User: Which surface of the large ribosomal subunit protein uL18 does this antibody Fv cover?

Target: MAAKRLTGRLRRKRRVRQKVQGTEGRPRLTVYRSLNHIYAQVINDRTGQTLAAASTLSKELQGKLKATGNSGAAQAVGELVAQKALERGIKKVVFDRNGFLYHGRIKKLAEAARQKGLEF

Starting Fv: VH: EVQLVQSGAEVKKPGASVKVSCKASGYTFTNNNMHWVRQAPGQGLEWIGGIIPSDGRTFYRRKFQGRVTMTADTSTSTVYMELSSLRSEDTAVYYCARVGDDDPFTLAYWGQGTLVTVSS VL: DVQVTQSPSSLSASVGDRVTITCRSSQSFDPDFASTLISWYLHKPGKAPQLLIYEASKRASGVPDRFSGSGSGTDFTLTISSLQPEDFATYYCQQFNNHRITFGQGTKVEIK

Predicted starting complex, target first:
Amino acid sequence: MAAKRLTGRLRRKRRVRQKVQGTEGRPRLTVYRSLNHIYAQVINDRTGQTLAAASTLSKELQGKLKATGNSGAAQAVGELVAQKALERGIKKVVFDRNGFLYHGRIKKLAEAARQKGLEF
Amino acid sequence: EVQLVQSGAEVKKPGASVKVSCKASGYTFTNNNMHWVRQAPGQGLEWIGGIIPSDGRTFYRRKFQGRVTMTADTSTSTVYMELSSLRSEDTAVYYCARVGDDDPFTLAYWGQGTLVTVSS
Amino acid sequence: DVQVTQSPSSLSASVGDRVTITCRSSQSFDPDFASTLISWYLHKPGKAPQLLIYEASKRASGVPDRFSGSGSGTDFTLTISSLQPEDFATYYCQQFNNHRITFGQGTKVEIK
Repeated sequence: MAAKRLTGRLRRKRRVRQKVQGTEGRPRLTVYRSLNHIYAQVINDRTGQTLAAASTLSKELQGKLKATGNSGAAQAVGELVAQKALERGIKKVVFDRNGFLYHGRIKKLAEAARQKGLEF
Repeated sequence: EVQLVQSGAEVKKPGASVKVSCKASGYTFTNNNMHWVRQAPGQGLEWIGGIIPSDGRTFYRRKFQGRVTMTADTSTSTVYMELSSLRSEDTAVYYCARVGDDDPFTLAYWGQGTLVTVSS
Repeated sequence: DVQVTQSPSSLSASVGDRVTITCRSSQSFDPDFASTLISWYLHKPGKAPQLLIYEASKRASGVPDRFSGSGSGTDFTLTISSLQPEDFATYYCQQFNNHRITFGQGTKVEIK
């Protein structure tokens, strides 16, 4: 399902009401985006422990990305973080876009993680 | 150009509260997280907490939990930090700092600092 | 809370010296991802801190090439290849994790 851009007021109201918090049984998949990189972590908010992580700088993606700032790179990161999470028995997560719009690279990462098998 | 302008110096007695303001300009206020950092005389930099202006979520260093409140006023593009039950060791220069444009992990823009003195 | 420990806490050096400051984090997960969360700052009395290095090794805009960063996992290094008079300051490493920021205790670089 593609995210739609909302008006500024609706975006603020919607974002404020969407308090994202992971639990022991459903950790939080959180994402960060820079100009040239995208990062994902799966975090147990109860303990503060990072359970899985991936980024465009991950060793597993070294030499496999033509560029790091595009949707293809975001897809690769989404697949990798999902793979690492699933290897640890984590299937259900809560997605936290950290105030970024659900569009472009953020959306591509999330779609790839779902296609790999994460539920959120 | 990004500018962060803080309120003026304050002198307080132990047990009082202080509220420091940080007015942001030169960018869309809700796009970037804001943090508060202090430095007491002879001490290092100490992170106090941060706020996501778009949804109001706050994150505090554990030692300040229960004494600090951060808020954002989107109508005035201003972030506030209130510290209660002041002690002499709270004497410090307090800085607001905004994360980078394309790097959410670093503090790229800093306010001028606000000296808060707590003395009998 | 994540702890970040700098070494040394202070040092004395002369103009032209090579200076190395280390930073160790108590928390590690993906070594390459960990380095994206590390930055270095310069701080002089009476001035706001200044970002020097982000993502462990990238210089911020306007920062001279004598400043360099390296490291991965839990161990990171700031190097000043040839110390200049304006470089006498206190240096901090910083780690970001899950909205939270931790500074090292600082390294004061003083003139010998």

Expert: It covers a sheet face bearing target Arg28, Tyr32, Tyr39, Gln41 and Asp96, plus neighbouring loops. Numbering runs sequentially along each chain. All structures and effects here are computed predictions, plausible but unverified by measurement.

User: How do heavy-chain p.Phe105Leu and light-chain p.Asp32Trp affect recognition of the target?

Expert: Predicted recognition suffers greatly, so the starting design remains the reference. Heavy-chain Phe105 in CDR-H3 lies against target Tyr32 and Tyr39, while light-chain Asp32 has no stable partner. The mutant cannot be placed reliably; either losing the ring or adding tryptophan's bulk could be responsible.

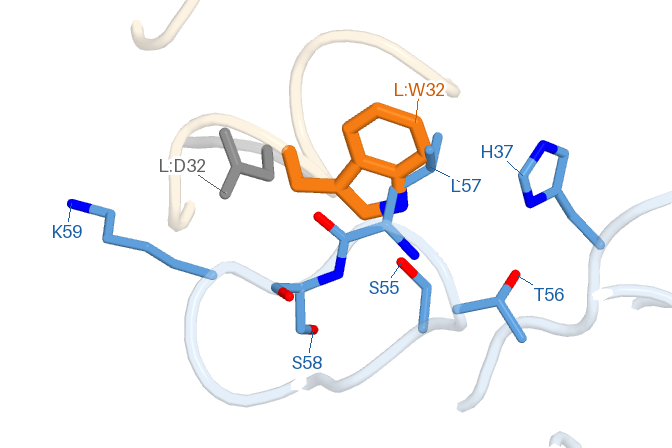
Light-chain p.Asp32Trp is overlaid on the reference pose, old side chain gray and new orange, with target Ser55, Leu57 and Lys59 in blue. Here and below, any dashes link polar atoms that lie close in one sampled model; the discussion ignores those that don't recur across predictions.

User: Is complex formation favoured or disfavoured by light-chain p.Thr36Gly and p.His99Ser?

Expert: Favoured, the model predicts, and this becomes the reference. In CDR-L3, position 99 trades a hydrogen bond to target Asn98 for backbone and side-chain bonds to target Tyr32. Light-chain position 36 stays peripheral. Heavy-chain Pro104 gains packing against target Arg33, Ser34 and Phe100, although light-chain Glu55 releases target Tyr39. The smaller residues may together allow closer seating.

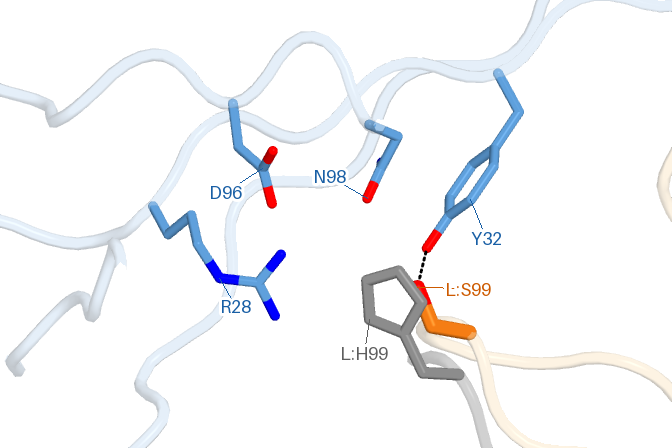
Light-chain p.His99Ser appears with target Arg28, Tyr32, Asp96 and Asn98.

User: Could light-chain p.Gly36Ser and p.Asn98Phe give a tighter hold?

Expert: No, a much looser hold is predicted, and both are dropped. Light-chain Gly36 only grazes the target, but light-chain Asn98 hydrogen-bonds to target Arg28 and rests against Ile43. Phenylalanine cannot supply that bond, a possible cause, though no dependable pose emerges.

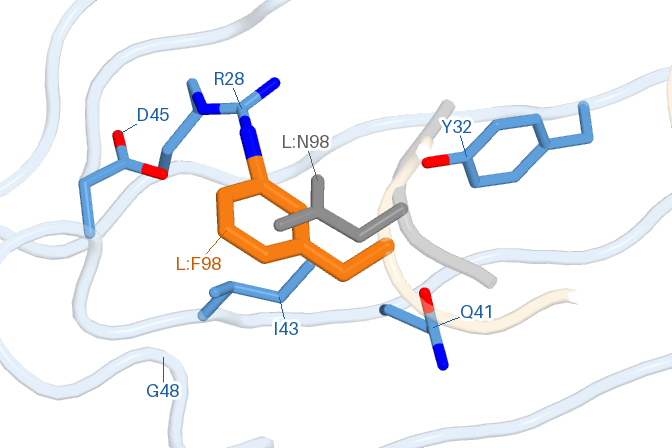
Light-chain p.Asn98Phe appears with target Arg28, Gln41 and Ile43.

User: What happens to recognition with heavy-chain p.Asn31Asp and p.Ser54Ala plus light-chain p.Ser99Asn?

Expert: Modelled recognition looks essentially the same, so the reference stands. The heavy-chain positions make little or no contact. Light-chain Asn99 bonds to target Asn98 instead of Tyr32, while the light-chain Asn98 backbone picks up that tyrosine, perhaps compensating.

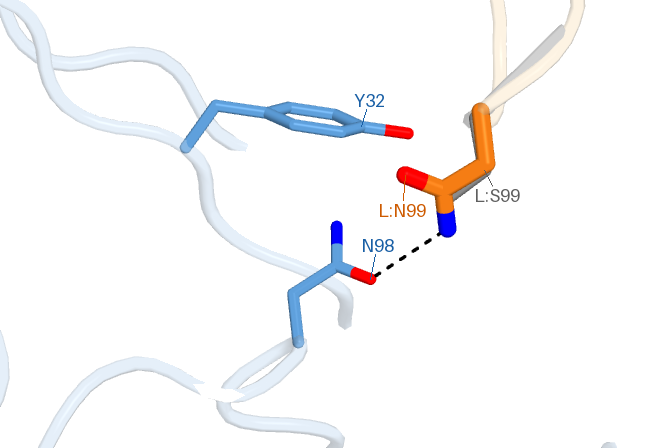
Light-chain p.Ser99Asn appears with target Tyr32 and Asn98.

User: Do heavy-chain p.Arg57Lys and light-chain p.Ser35Trp and p.Ser99Phe favour complex formation?

Expert: Formation is predicted to be strongly disfavoured, and none is kept. Heavy-chain Lys57 preserves the salt bridge to target Asp96. Both new rings find packing, but light-chain position 99 loses its hydrogen bonds to target Tyr32. The binder moves, possibly to accommodate the bulk, and heavy-chain Asp102 leaves target Leu35.

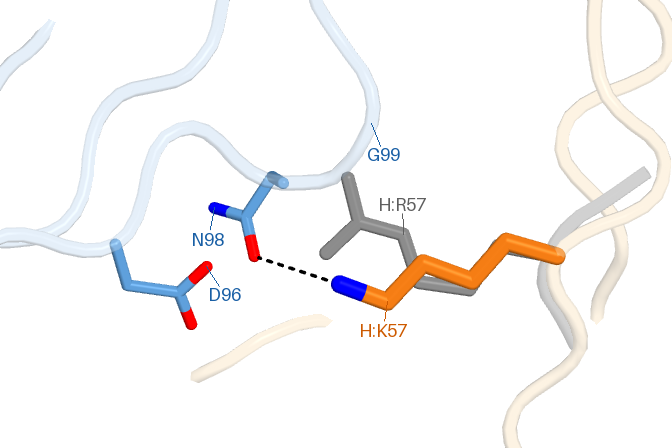
Heavy-chain p.Arg57Lys appears with target Asp96 and Asn98, the reference overlaid on the new pose.

User: Might heavy-chain p.Ile52Asn and p.Arg57His with light-chain p.Asn98His tighten the hold?

Expert: No, the expected hold is far looser, so the reference stays. In its CDR-H2, Ile52 touches target Asn98 and Arg57 pairs with target Asp96, a salt bridge that mostly neutral histidine would probably lose. The light-chain bond to target Arg28 is also at risk, but the mutant's placement is too uncertain to tell.

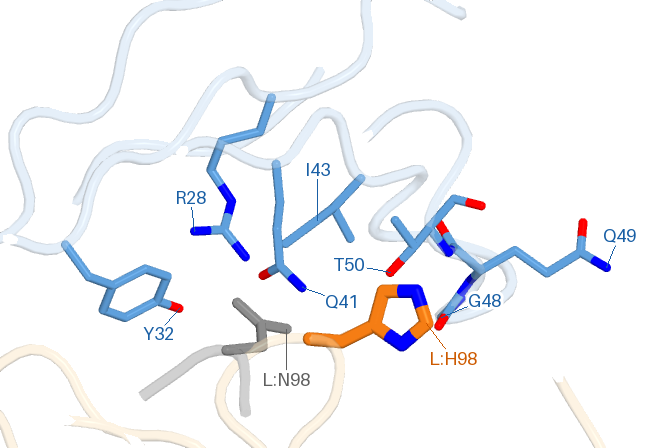
Light-chain p.Asn98His appears with target Arg28, Tyr32 and Ile43.

User: How does recognition respond to heavy-chain p.Asp103Gly and p.Pro104Ala with light-chain p.Phe33Thr?

Expert: It suffers badly in the prediction, and all are discarded. In CDR-L1, Phe33 spans target Tyr39, Gln41, Ala53 and Ser55; threonine reaches only Gln41. Heavy-chain Ala104 loses proline's packing against target Arg33 and Ser34, and the binder shifts. Introducing glycine while removing proline may also slacken CDR-H3.

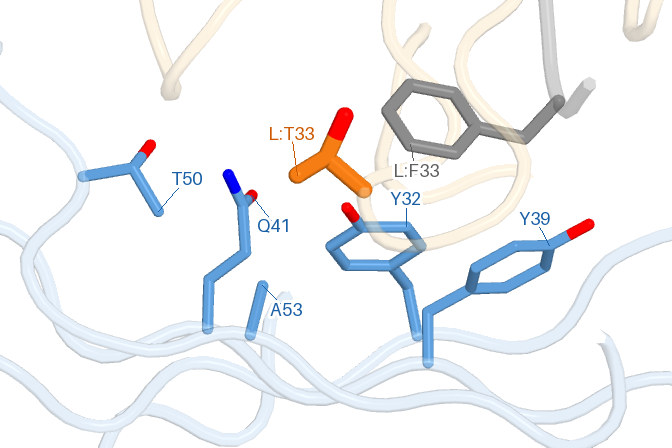
Light-chain p.Phe33Thr appears with target Tyr39, Gln41 and Ala53, the reference overlaid on the new pose.

User: Is the complex favoured by heavy-chain p.Asn31Asp and p.Asp55Asn with light-chain p.Lys58Leu?

Expert: Favoured, as computed, making this the reference. Heavy-chain Asp31 still has no partner, and heavy-chain Asn55 now skims target Arg17. In CDR-L2, position 58 brushes target Asn36 before and after, while Glu55 gains a hydrogen bond to it. Heavy-chain Ile52 loses its packing. These small changes do not clearly explain the gain.

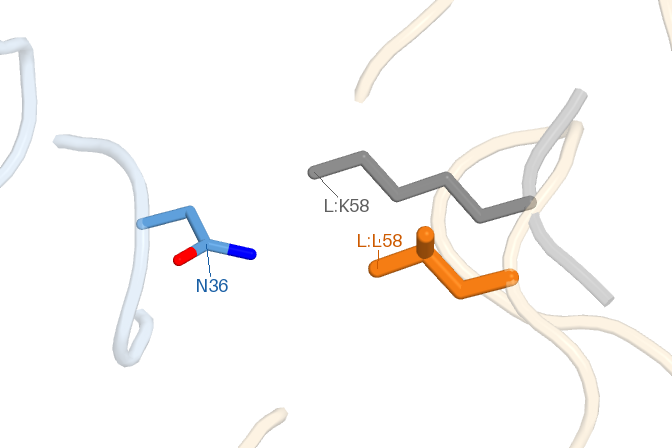
Light-chain p.Lys58Leu appears with target Asn36.

User: Could heavy-chain p.Phe105Met and light-chain p.Phe96Ile strengthen the hold?

Expert: No, the modelled hold is much weaker, and neither is retained. Both phenylalanines press against target Tyr32, and the heavy-chain one also meets Tyr39. The mutant has no trustworthy pose, suggesting that aliphatic side chains substitute poorly in this aromatic cluster.

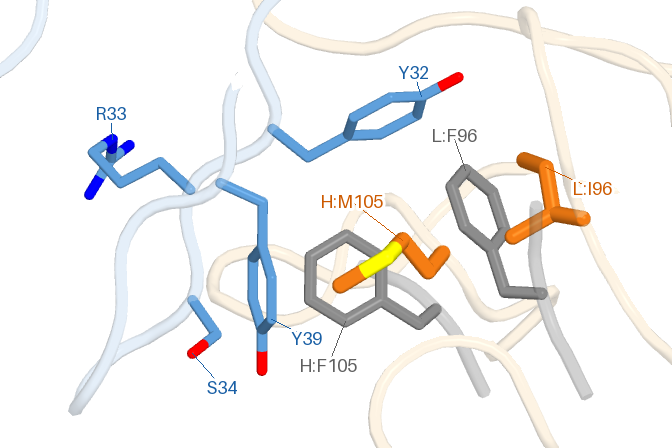
Heavy-chain p.Phe105Met and light-chain p.Phe96Ile appear with target Tyr32 and Tyr39.

User: What do heavy-chain p.Asp102Ser and p.Phe105Tyr plus light-chain p.Phe29Leu and p.Asn98Asp do to recognition?

Expert: Predicted recognition falls sharply, so the reference is unchanged. There, heavy-chain Asp102 pairs backbones with target Leu35, and heavy-chain Phe105 meets the target tyrosines. Light-chain Phe29 covers target Thr50 and Ala53, and light-chain Asn98 bonds to target Arg28. Aspartate might seem suited to that arginine, but without a reliable mutant structure, and with simultaneous changes, the cause stays unclear.

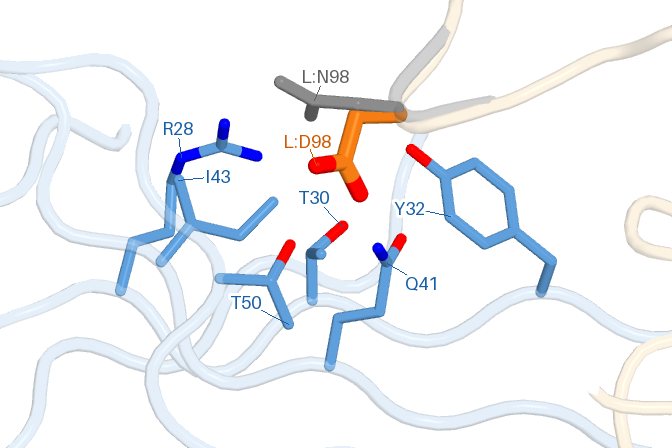
Light-chain p.Asn98Asp is overlaid on the reference pose with target Arg28, Thr30 and Ile43.

User: Is formation favoured or disfavoured by heavy-chain p.Ser54Ala and p.Thr106Ser with light-chain p.Ala34Val and p.Ser99Asn?

Expert: Favoured in the model, and this mutant becomes the reference. Of these positions, only light-chain 99 steadily contacts the target: asparagine keeps serine's bonds to target Tyr32 and Asn98 and adds packing against Tyr32. Heavy-chain Ile52 regains target Asn98, while light-chain contacts with target Tyr39 and Asn36 lapse. The same asparagine appears in the earlier neutral mutant, so any benefit may depend on context.

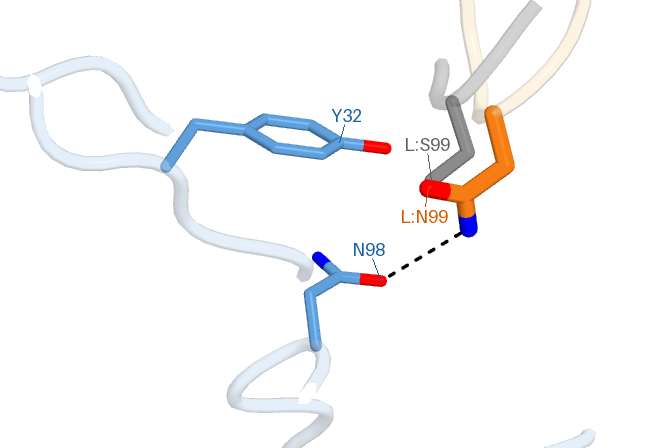
Light-chain p.Ser99Asn appears with target Tyr32 and Asn98.

User: Would light-chain p.Gly36His and p.Asn99His give a firmer hold?

Expert: No, a far looser one is expected, and both are rejected. His36 gains packing against target Leu57, and His99 still bonds to target Asn98 but abandons Tyr32. Heavy-chain Pro104 also loses target Phe100. Larger residues here plausibly hinder close seating.

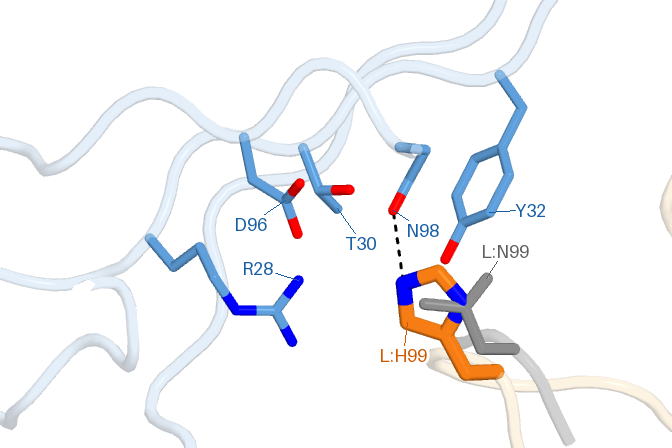
Light-chain p.Asn99His appears with target Tyr32, Asp96 and Asn98.

User: How is recognition affected by light-chain p.Phe29Tyr, p.Ser35Asn, p.Gly36Tyr and p.Asn97Thr?

Expert: Computed recognition is much poorer, so none carries forward. Tyr29 moves from target Thr50 and Ala53 to Gln49, and Thr97 loses asparagine's hydrogen bond to target Gln41. Light-chain positions 35 and 36 gain no firm contact. The binder repositions and heavy-chain Pro104 loses packing, perhaps because CDR-L1 is bulkier.

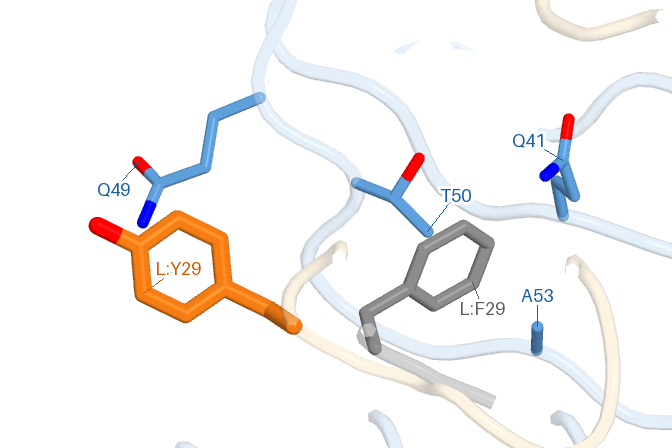
Light-chain p.Phe29Tyr appears with target Gln49, Thr50 and Ala53.

User: Do light-chain p.Phe29Asn and p.Phe96Tyr favour the complex?

Expert: They strongly disfavour it in the prediction, and the reference remains. Asn29 replaces ring packing with a hydrogen bond to the target Thr50 backbone. Tyr96 still meets target Tyr32, but light-chain Asn99 loses its backbone bond there. Lost hydrophobic contact or the added hydroxyl could be to blame.

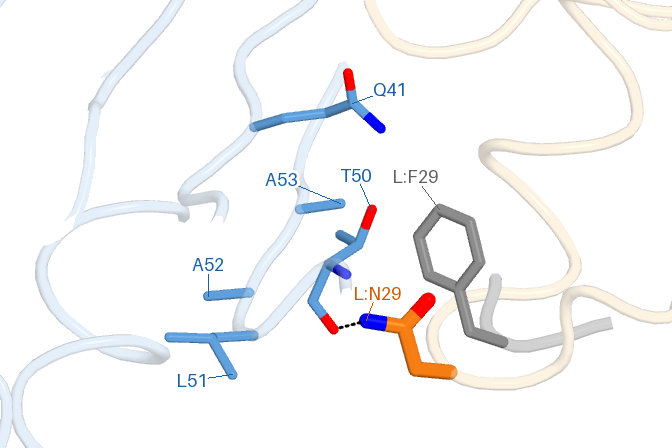
Light-chain p.Phe29Asn appears with target Gln41, Thr50 and Ala53.

User: Could heavy-chain p.Ile52Thr and light-chain p.Glu55Asp tighten the hold?

Expert: No, the predicted hold is much looser, and neither is adopted. Heavy-chain Thr52 only grazes target Asn98, and light-chain Asp55 loses glutamate's hydrogen bond to target His37. Both replacements may be too short. The binder shifts, breaking the backbone pairing with target Leu35.

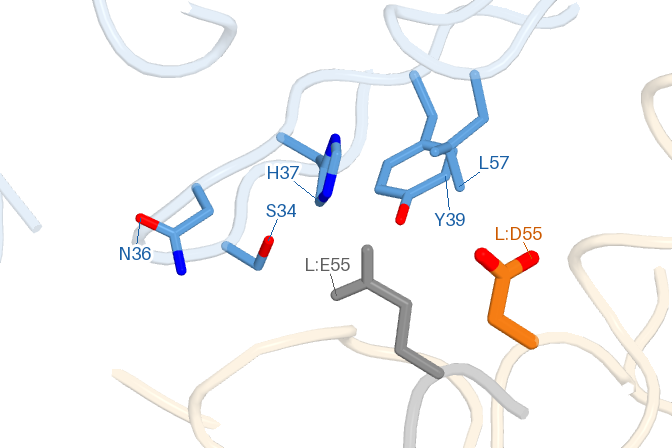
Light-chain p.Glu55Asp appears with target His37, Tyr39 and Leu57.

User: Which design comes out best overall?

Expert: The current reference, predicted to be far better than the start, with a confidently modelled interface. It carries heavy-chain p.Asn31Asp, p.Ser54Ala, p.Asp55Asn and p.Thr106Ser, and light-chain p.Ala34Val, p.Thr36Gly, p.Lys58Leu and p.His99Asn.

Its sequence: VH: EVQLVQSGAEVKKPGASVKVSCKASGYTFTDNNMHWVRQAPGQGLEWIGGIIPANGRTFYRRKFQGRVTMTADTSTSTVYMELSSLRSEDTAVYYCARVGDDDPFSLAYWGQGTLVTVSS VL: DVQVTQSPSSLSASVGDRVTITCRSSQSFDPDFVSGLISWYLHKPGKAPQLLIYEASLRASGVPDRFSGSGSGTDFTLTISSLQPEDFATYYCQQFNNNRITFGQGTKVEIK

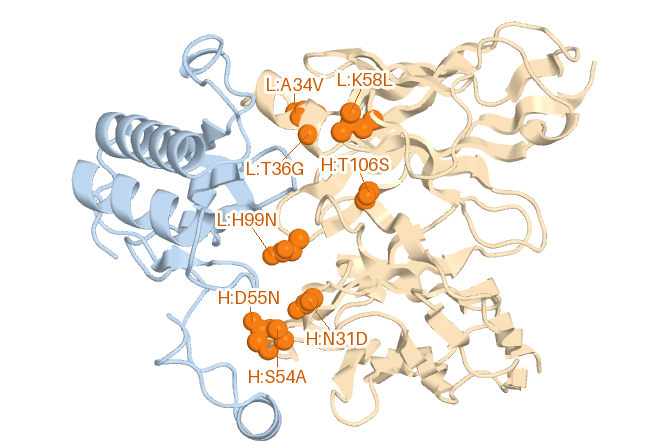
The whole complex shows the target in pale blue and the binder in pale orange, with side chains that differ from the start as orange spheres.

User: What does this target want from a binder?

Expert: The predictions favour an aromatic core: phenylalanines at heavy-chain 105 and light-chain 33 and 96 around target Tyr32 and Tyr39, with light-chain Phe29 over target Thr50 and Ala53. Heavy-chain Ile52, Asp102 and Pro104 engage the adjoining target loops.

They also favour polar partners: heavy-chain Arg57 for target Asp96, and light-chain Glu55, Asn97 and Asn98 for target His37, Gln41 and Arg28 respectively. Light-chain 99 does best with asparagine or serine bonding to target Tyr32, alongside glycine at light-chain 36.

They argue against replacing the phenylalanines, loosening CDR-H3, or putting rings at light-chain 36, 98 or 99. Because every mutant combines mutations, each single-position preference remains an inference.